Q: What is the target, and where does the binder sit?

A: It is dephospho-CoA kinase from Bacteroides fragilis. The binder, a nanobody, covers a patch of strands and loops flanked by helices. All structures and outcomes here are computed predictions, not assay results.

Q: Here are the sequences, numbered sequentially rather than by an antibody scheme.

Target: MAIKIGITGGIGSGKSVVSHLLEVMGVPVYISDEESKKVVATDPVIRKELCDLVGEEVFFGGKLNKTLLATYLFASSTHASQVNGIIHPRVKEHFRQWSSHKDCLDIIGMESAILIESGFADEVDCIVMVYAPLELRVERAVRRDNASCEQIMQRIRSQMSDEEKCERASFVIINDGEKPLIPQILELIAFLYQKIHYLCSAKNN

Starting binder: QLQLVESGGGLVQAGGSMRLSCAASRNIANYGMGWHRQAPGKQRELVAKIAGEVTSYADSVKGRFTISRDNTKNTVYLQMNSLKVEDTAVYYCAAPGLRGEPAYWGQGTQVTVSS

Co-folded model of the target and the binder:
């Protein structure tokens, strides 16, 4: 039975770099942002429920009208909660299906910027925070998203704070551009294998 | 096996300051380390946490207490200023288990604040 790690971090923290390194080391990672796009595009429950909520125009020719959905989402926090209440349970189920085919592995992961806020953390055994200083996160996100500093700051303020994430995290990877990532990921893996070894020893004794 | 040893407690007058130390037997740089306290007859409560460079505090101690660490010494500190009688407690250093809950504890150090 695999230990499931949740990899989270604020905008611009570099969690995708950590996820790619884990993949190279043999730890498969479910990238929730990418997989949720597939789930939204193909899940018939989501299609029906979004059409019921927003209107039939939200899907045209079998394709999601992203502009219409975005307009609905940003109209209010109530609208955002309703849409997420349709999408998030189906993403959780998709992750469970994905993980069920990996029972032979020791460690698997899920990467999500909204791991805690979405309730996806209920699906994992260990929360791993990828941390970077705010100034660096803003610089990275401005460059990556071709957005203004103020636009990035508004997005950061709308999300769970680093303090809240740190309260939930068991392990923190520091991605500050100075500390190397690989030794920290090896430390994480050692921490997880110590727990696997302990559990196996307790069962057999 | 991770071992945590607190030190630095004692008797102090209200308004005074005190610094607690928690020496760890292993590298703690990547773990969310915390200070908890248990006053007589009360449940143990989180006082402060440090994870990476991010700190958080209980409302009752914000502005008065500062958590920090020295990763080269595997040591976590709690600087306590403007101490109050209600800060009297046994203070415990804690490290997280797999799910982030405090799972590894020191034996504690007594802090007594007299009026």
């Amino acid at each position: 039975m695999a230990i499931k790690i949740g990899i989270t971090g604020g905008i611009g923290s570099g969690k995708s770099v950590v996820s790619h390194l884990l993949e190279v080391m043999g730890v498969p990672v479910y990238i929730s942002d990418e997989e949720s796009k597939k789930v939204v595009a193909t899940d018939p429950v989501i299609r029906k429920e979004l059409c019921d909520l927003v209107g039939e125009e939200v899907f045209f020719g079998g394709k999601l009208n992203k502009t219409l959905l975005a307009t609905y989402l940003f109209a209010s926090s109530t609208h955002a909660s309703q849409v997420n209440g349709i999408i998030h349970p189906r993403v959780k189920e998709h992750f469970r299906q994905w993980s069920s085919h990996k029972d032979c592995l020791d460690i698997i992961g899920m990467e999500s910027a909204i791991l805690i806020e979405s309730g996806f953390a209920d699906e994992v055994d260990c929360i791993v925070m990828v941390y970077a200083p705010l100034e660096l996160r803003v610089e990275r996100a401005v460059r990556r998203d071709n957005a203004s500093c103020e636009q990035i700051m508004q997005r950061i303020r709308s999300q769970m704070s680093d303090e809240e994430k740190c309260e939930r995290a068991s392990f923190v990877i520091i991605n500050d551009g100075e500390k190397p990532l690989i030794p920290q990921i090896l430390e994480l893996i050692a921490f997880l294998y110590q727990k696997i070894h302990y559990l196996c020893s307790a069962k057999n004794n | 096996q991770l071992q945590l040893v607190e030190s630095g407690g004692g008797l102090v007058q209200a308004g005074g300051s005190m610094r607690l130390s928690c020496a760890a037997s292993r590298n703690i740089a990547n773990y969310g380390m915390g200070w908890h306290r248990q006053a007589p007859g009360k449940q143990r409560e989180l006082v402060a946490k440090i994870a990476g460079e991010v700190t958080s505090y209980a409302d009752s101690v914000k502005g008065r207490f500062t958590i920090s660490r020295d990763n080269t010494k595997n040591t976590v500190y709690l600087q306590m200023n403007s101490l109050k009688v209600e800060d009297t407690a046994v203070y415990y250093c804690a490290a997280p288990g797999l799910r982030g809950e405090p799972a590894y504890w020191g034996q504690g150090t007594q802090v007594t604040v007299s009026s």

What would you expect from N30->Y in the binder's CDR1?

A: Expect much weaker binding. The N30 side chain hydrogen-bonds to the target's Q184 and V172 backbone. Tyrosine keeps the main-chain pairing with V172 and rests against F171, Q184 and E187, but loses both side-chain bonds. Extra packing apparently cannot replace them, so N30 stays.

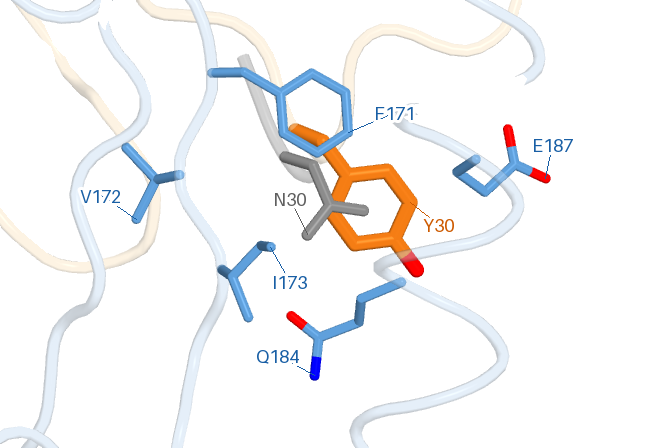
N30->Y, with the old side chain gray, the new one orange, and target residues including V172 and Q184 blue. Dashes in these pictures mark polar contacts in a single prediction; the text follows the consensus of the predictions, so the two can differ.

Q: Is L98->I, in CDR3, likely to strengthen binding?

A: Yes, slightly, by prediction. Both isomers touch the target's I3 and C126 and bond to S170 through their backbone. Isoleucine gives up D125 and reaches F191, L192 and K195, so its branching may better suit this largely nonpolar patch. The substitution is carried forward.

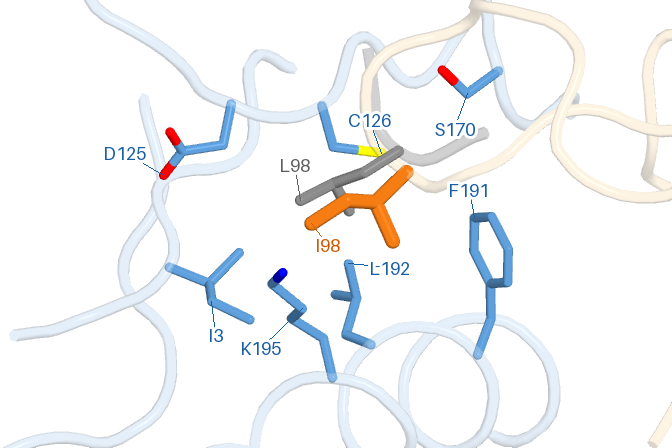
L98->I among target residues I3, C126, F191, L192 and K195.

Q: Does Y31->F, in CDR1, favour binding or disfavour it?

A: The prediction disfavours it. Either ring lies against the target's F171 and F191, but removing the hydroxyl costs the hydrogen bond and packing with E187. That polar tip seems to matter where aromatic surface meets an acid. Y31 stays.

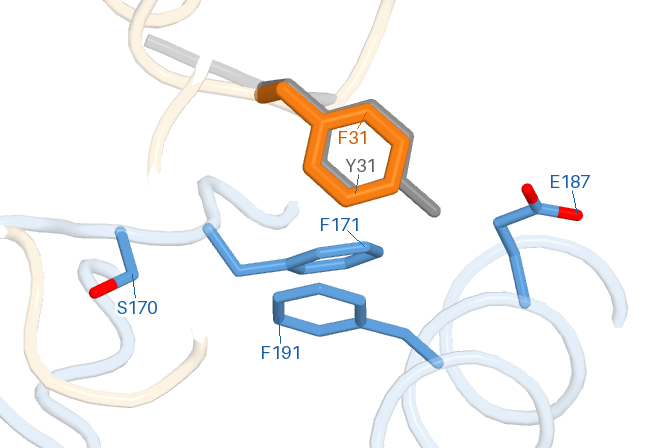
Y31->F beside target residues F171, E187 and F191.

Q: Is binding gained or reduced with G32->A, next along CDR1?

A: Predicted binding is slightly gained. Glycine only grazes the target's S170, whereas alanine sits against it and forms a hydrogen bond between the backbones. The methyl group may also steady the loop by restricting its flexibility. This variant becomes the best design so far.

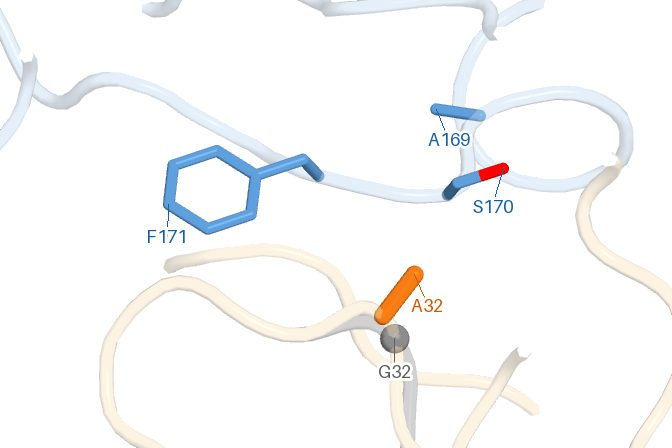
G32->A beside target residues A169, S170 and F171.

Q: What would you expect if A32->H followed?

A: Expect roughly unchanged binding. Histidine keeps the contacts with the target's S170, touches E167 and bonds to the C166 and A169 backbones. Meanwhile, the binder's K49 trades its bonds to the E167 and A169 backbones for a salt bridge with E167. Gains and losses may cancel, and A32 stays.

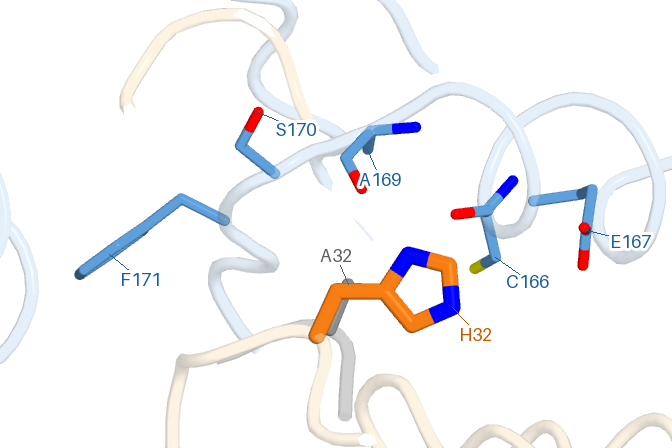
A32->H with target residues C166, E167, A169 and S170.

Q: Is T55->H, in CDR2, likely to strengthen binding?

A: No, it is predicted to be neutral. Threonine and histidine both merely brush the target's E163 and C166, which suggests that neither contributes much. T55 is retained.

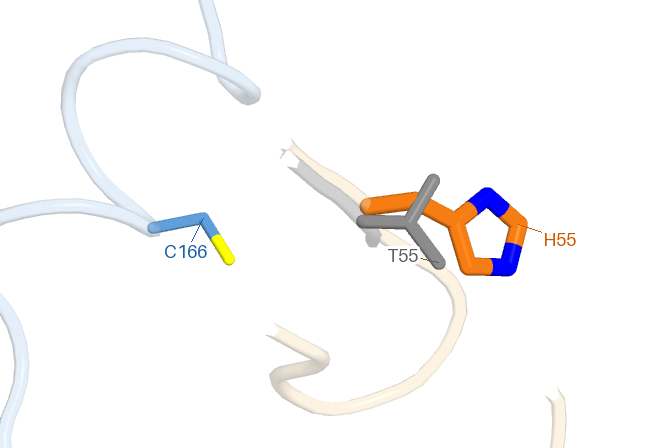
T55->H near target residue C166.

Q: Does N30->W, in CDR1, favour binding or disfavour it?

A: It strongly disfavours modelled binding. Tryptophan lies against the target's F171 and E187 and preserves the main-chain pairing, but the side-chain bonds to V172 and Q184 vanish. The binder's neighbouring Y31 and A32 also lose packing. As with tyrosine, a bulky ring seems a poor replacement for a small amide, so N30 stays.

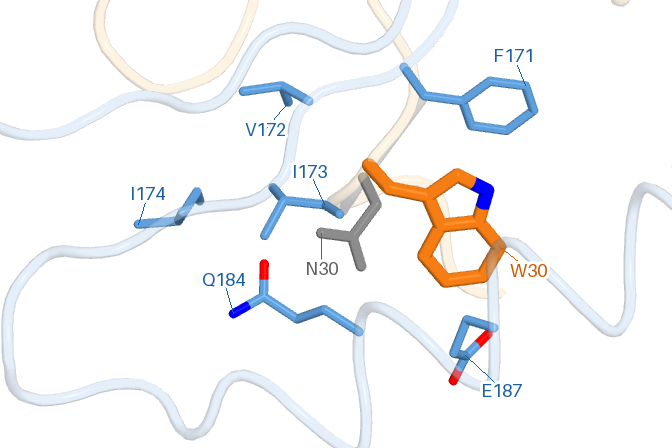
N30->W with target residues F171, V172, Q184 and E187.

Q: Is binding gained or reduced with S56->K, in CDR2?

A: Neither; computed binding is about the same. Serine already touches the target's E167, and lysine adds a salt bridge to it, while the binder's R26 loses one with the target's E187. That may be an even trade, and surface charge pairs often yield little because water competes for them. S56 stays.

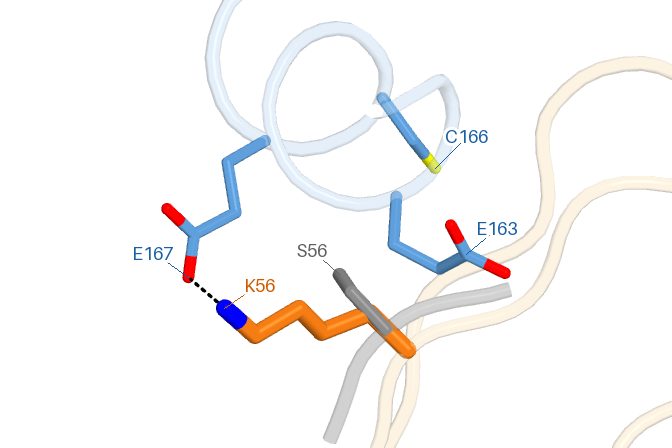
S56->K near target residues E163, C166 and E167.

Q: What would you expect from K49->D, also in CDR2?

A: Expect weaker binding. Lysine donates hydrogen bonds to the target's backbone at E167 and A169, whereas aspartate scarcely reaches C166 and E167. It is shorter, cannot donate those bonds and brings negative charge toward a glutamate, any of which could explain the loss. K49 is kept.

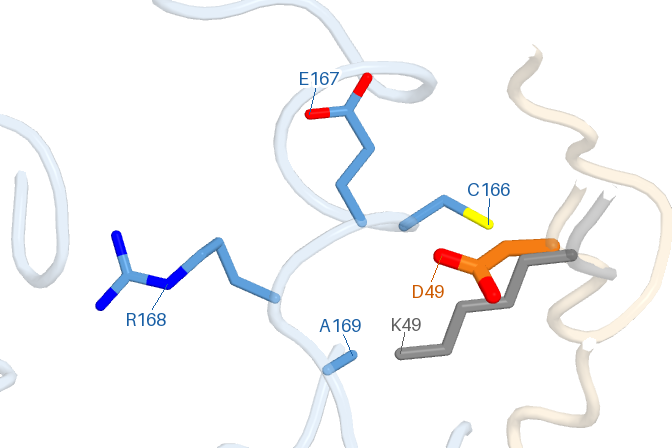
K49->D facing target residues C166, E167 and A169.

Q: Is A29->W, in CDR1, likely to strengthen binding?

A: No, the prediction is about level. Alanine hardly meets the target's V172 and I174, while tryptophan settles against I174 and K179. However, the binder's N30, A51 and I98 each lose some packing, perhaps offsetting the added surface. A29 stays.

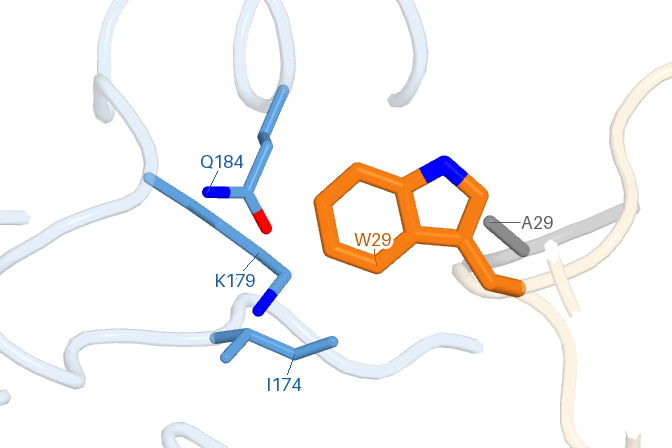
A29->W beside target residues I174, K179 and Q184.

Q: Does A51->L, in CDR2, favour binding or disfavour it?

A: It favours predicted binding. Alanine touches the target's C166 and V172; leucine keeps both and extends to M129, A169 and F171. It probably fills a hydrophobic hollow that a methyl group leaves partly empty. L51 joins A32 and I98 in the best design so far.

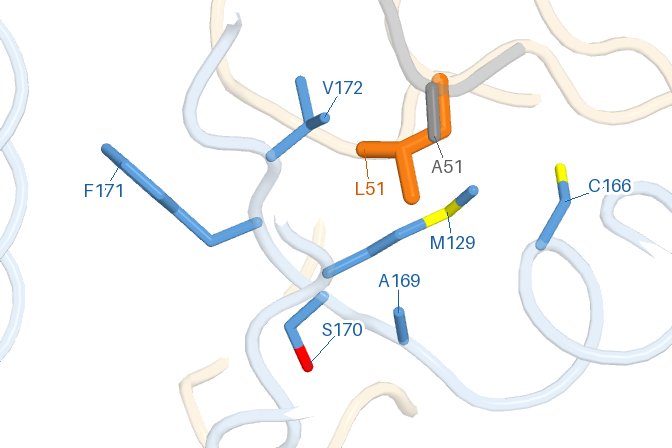
A51->L among target residues M129, C166, A169, F171 and V172.

Q: Is binding gained or reduced with R99->K, in CDR3?

A: Neither; modelled binding is essentially unchanged. Both side chains rest against the target's D125 and form a salt bridge with it, so either positive group seems adequate. Lysine avoids arginine's close approach to the target's like-charged K195, but with no evident net benefit. R99 stays.

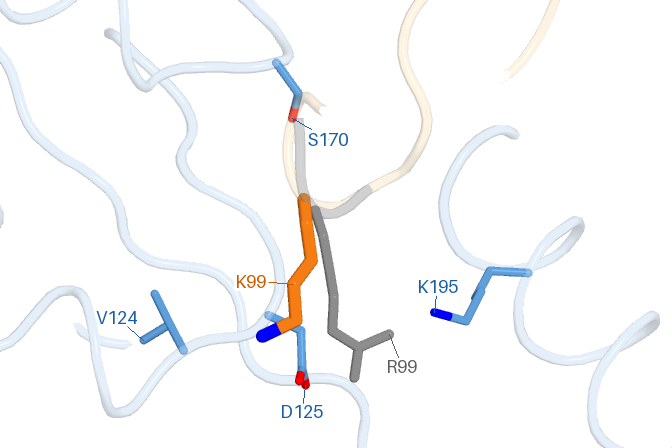
R99->K near target residues D125 and K195.

Q: What would you expect from I98->L, restoring the original CDR3 residue?

A: Expect weaker binding. Leucine now touches the target's C126, F191 and K195 and keeps the backbone bond to S170, but misses I3 and L192. The binder's L51 also loses contact with the target's M129. This agrees with the earlier comparison and suggests that shape matters even at equal size. I98 is kept.

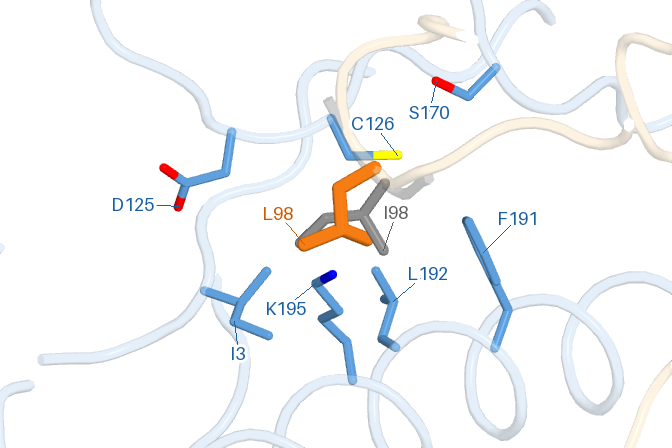
I98->L among target residues I3, C126, F191 and L192.

Q: Is N30->Q, in CDR1, likely to strengthen binding?

A: No, it is predicted to weaken it. Glutamine retains the bonds to the target's V172 and adds packing against Q184 and E187, but bonds to the backbone of Q184 instead of its side chain. The binder's Y31 and I98 lose some packing too. Keeping an amide may explain why the penalty is milder than with the rings, yet the extra length seems to fit less well. N30 stays.

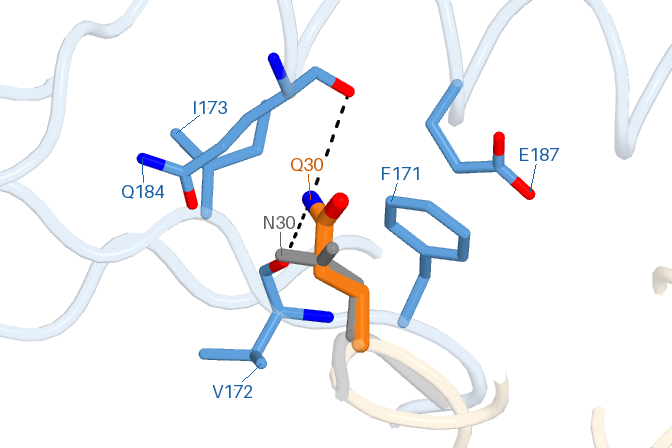
N30->Q with target residues F171, V172, Q184 and E187.

Q: Which design is best overall?

A: The one combining G32->A, A51->L and L98->I. Its predicted binding is far better than the starting design's, and its interface is modelled with confidence.

Final binder: QLQLVESGGGLVQAGGSMRLSCAASRNIANYAMGWHRQAPGKQRELVAKILGEVTSYADSVKGRFTISRDNTKNTVYLQMNSLKVEDTAVYYCAAPGIRGEPAYWGQGTQVTVSS

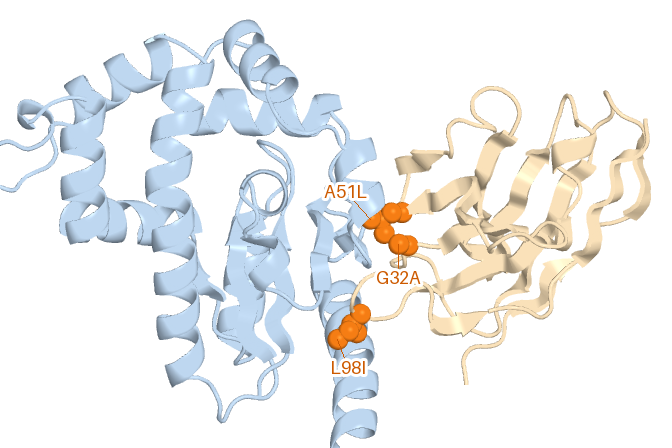
The final complex, with the target pale blue, the binder pale orange, and side chains that differ from the start as orange spheres.

Q: What does this target want from a binder?

A: The predictions favour precise hydrogen bonding alongside well-fitted hydrophobic packing. In CDR1, that means a short amide, N30, for the target's V172 and Q184, and a ring with a hydroxyl, Y31, for F171, F191 and E187. Alanine at binder position 32 suffices to pair with the target's S170.

In CDR2, they favour a long donor, K49, reaching the target's backbone around E167, and a nonpolar L51 against M129, F171 and V172. In CDR3, they prefer isoleucine to leucine at 98, beside the target's I3, F191 and L192, and accept either arginine or lysine at 99, opposite D125.

They argue against enlarging binder residue 30, removing the hydroxyl at 31 or placing aspartate at 49. The added bulk or charge tried at 29, 32, 55 and 56 brings no clear predicted gain over the residues kept, so weigh each new contact against what the rest of the interface gives up.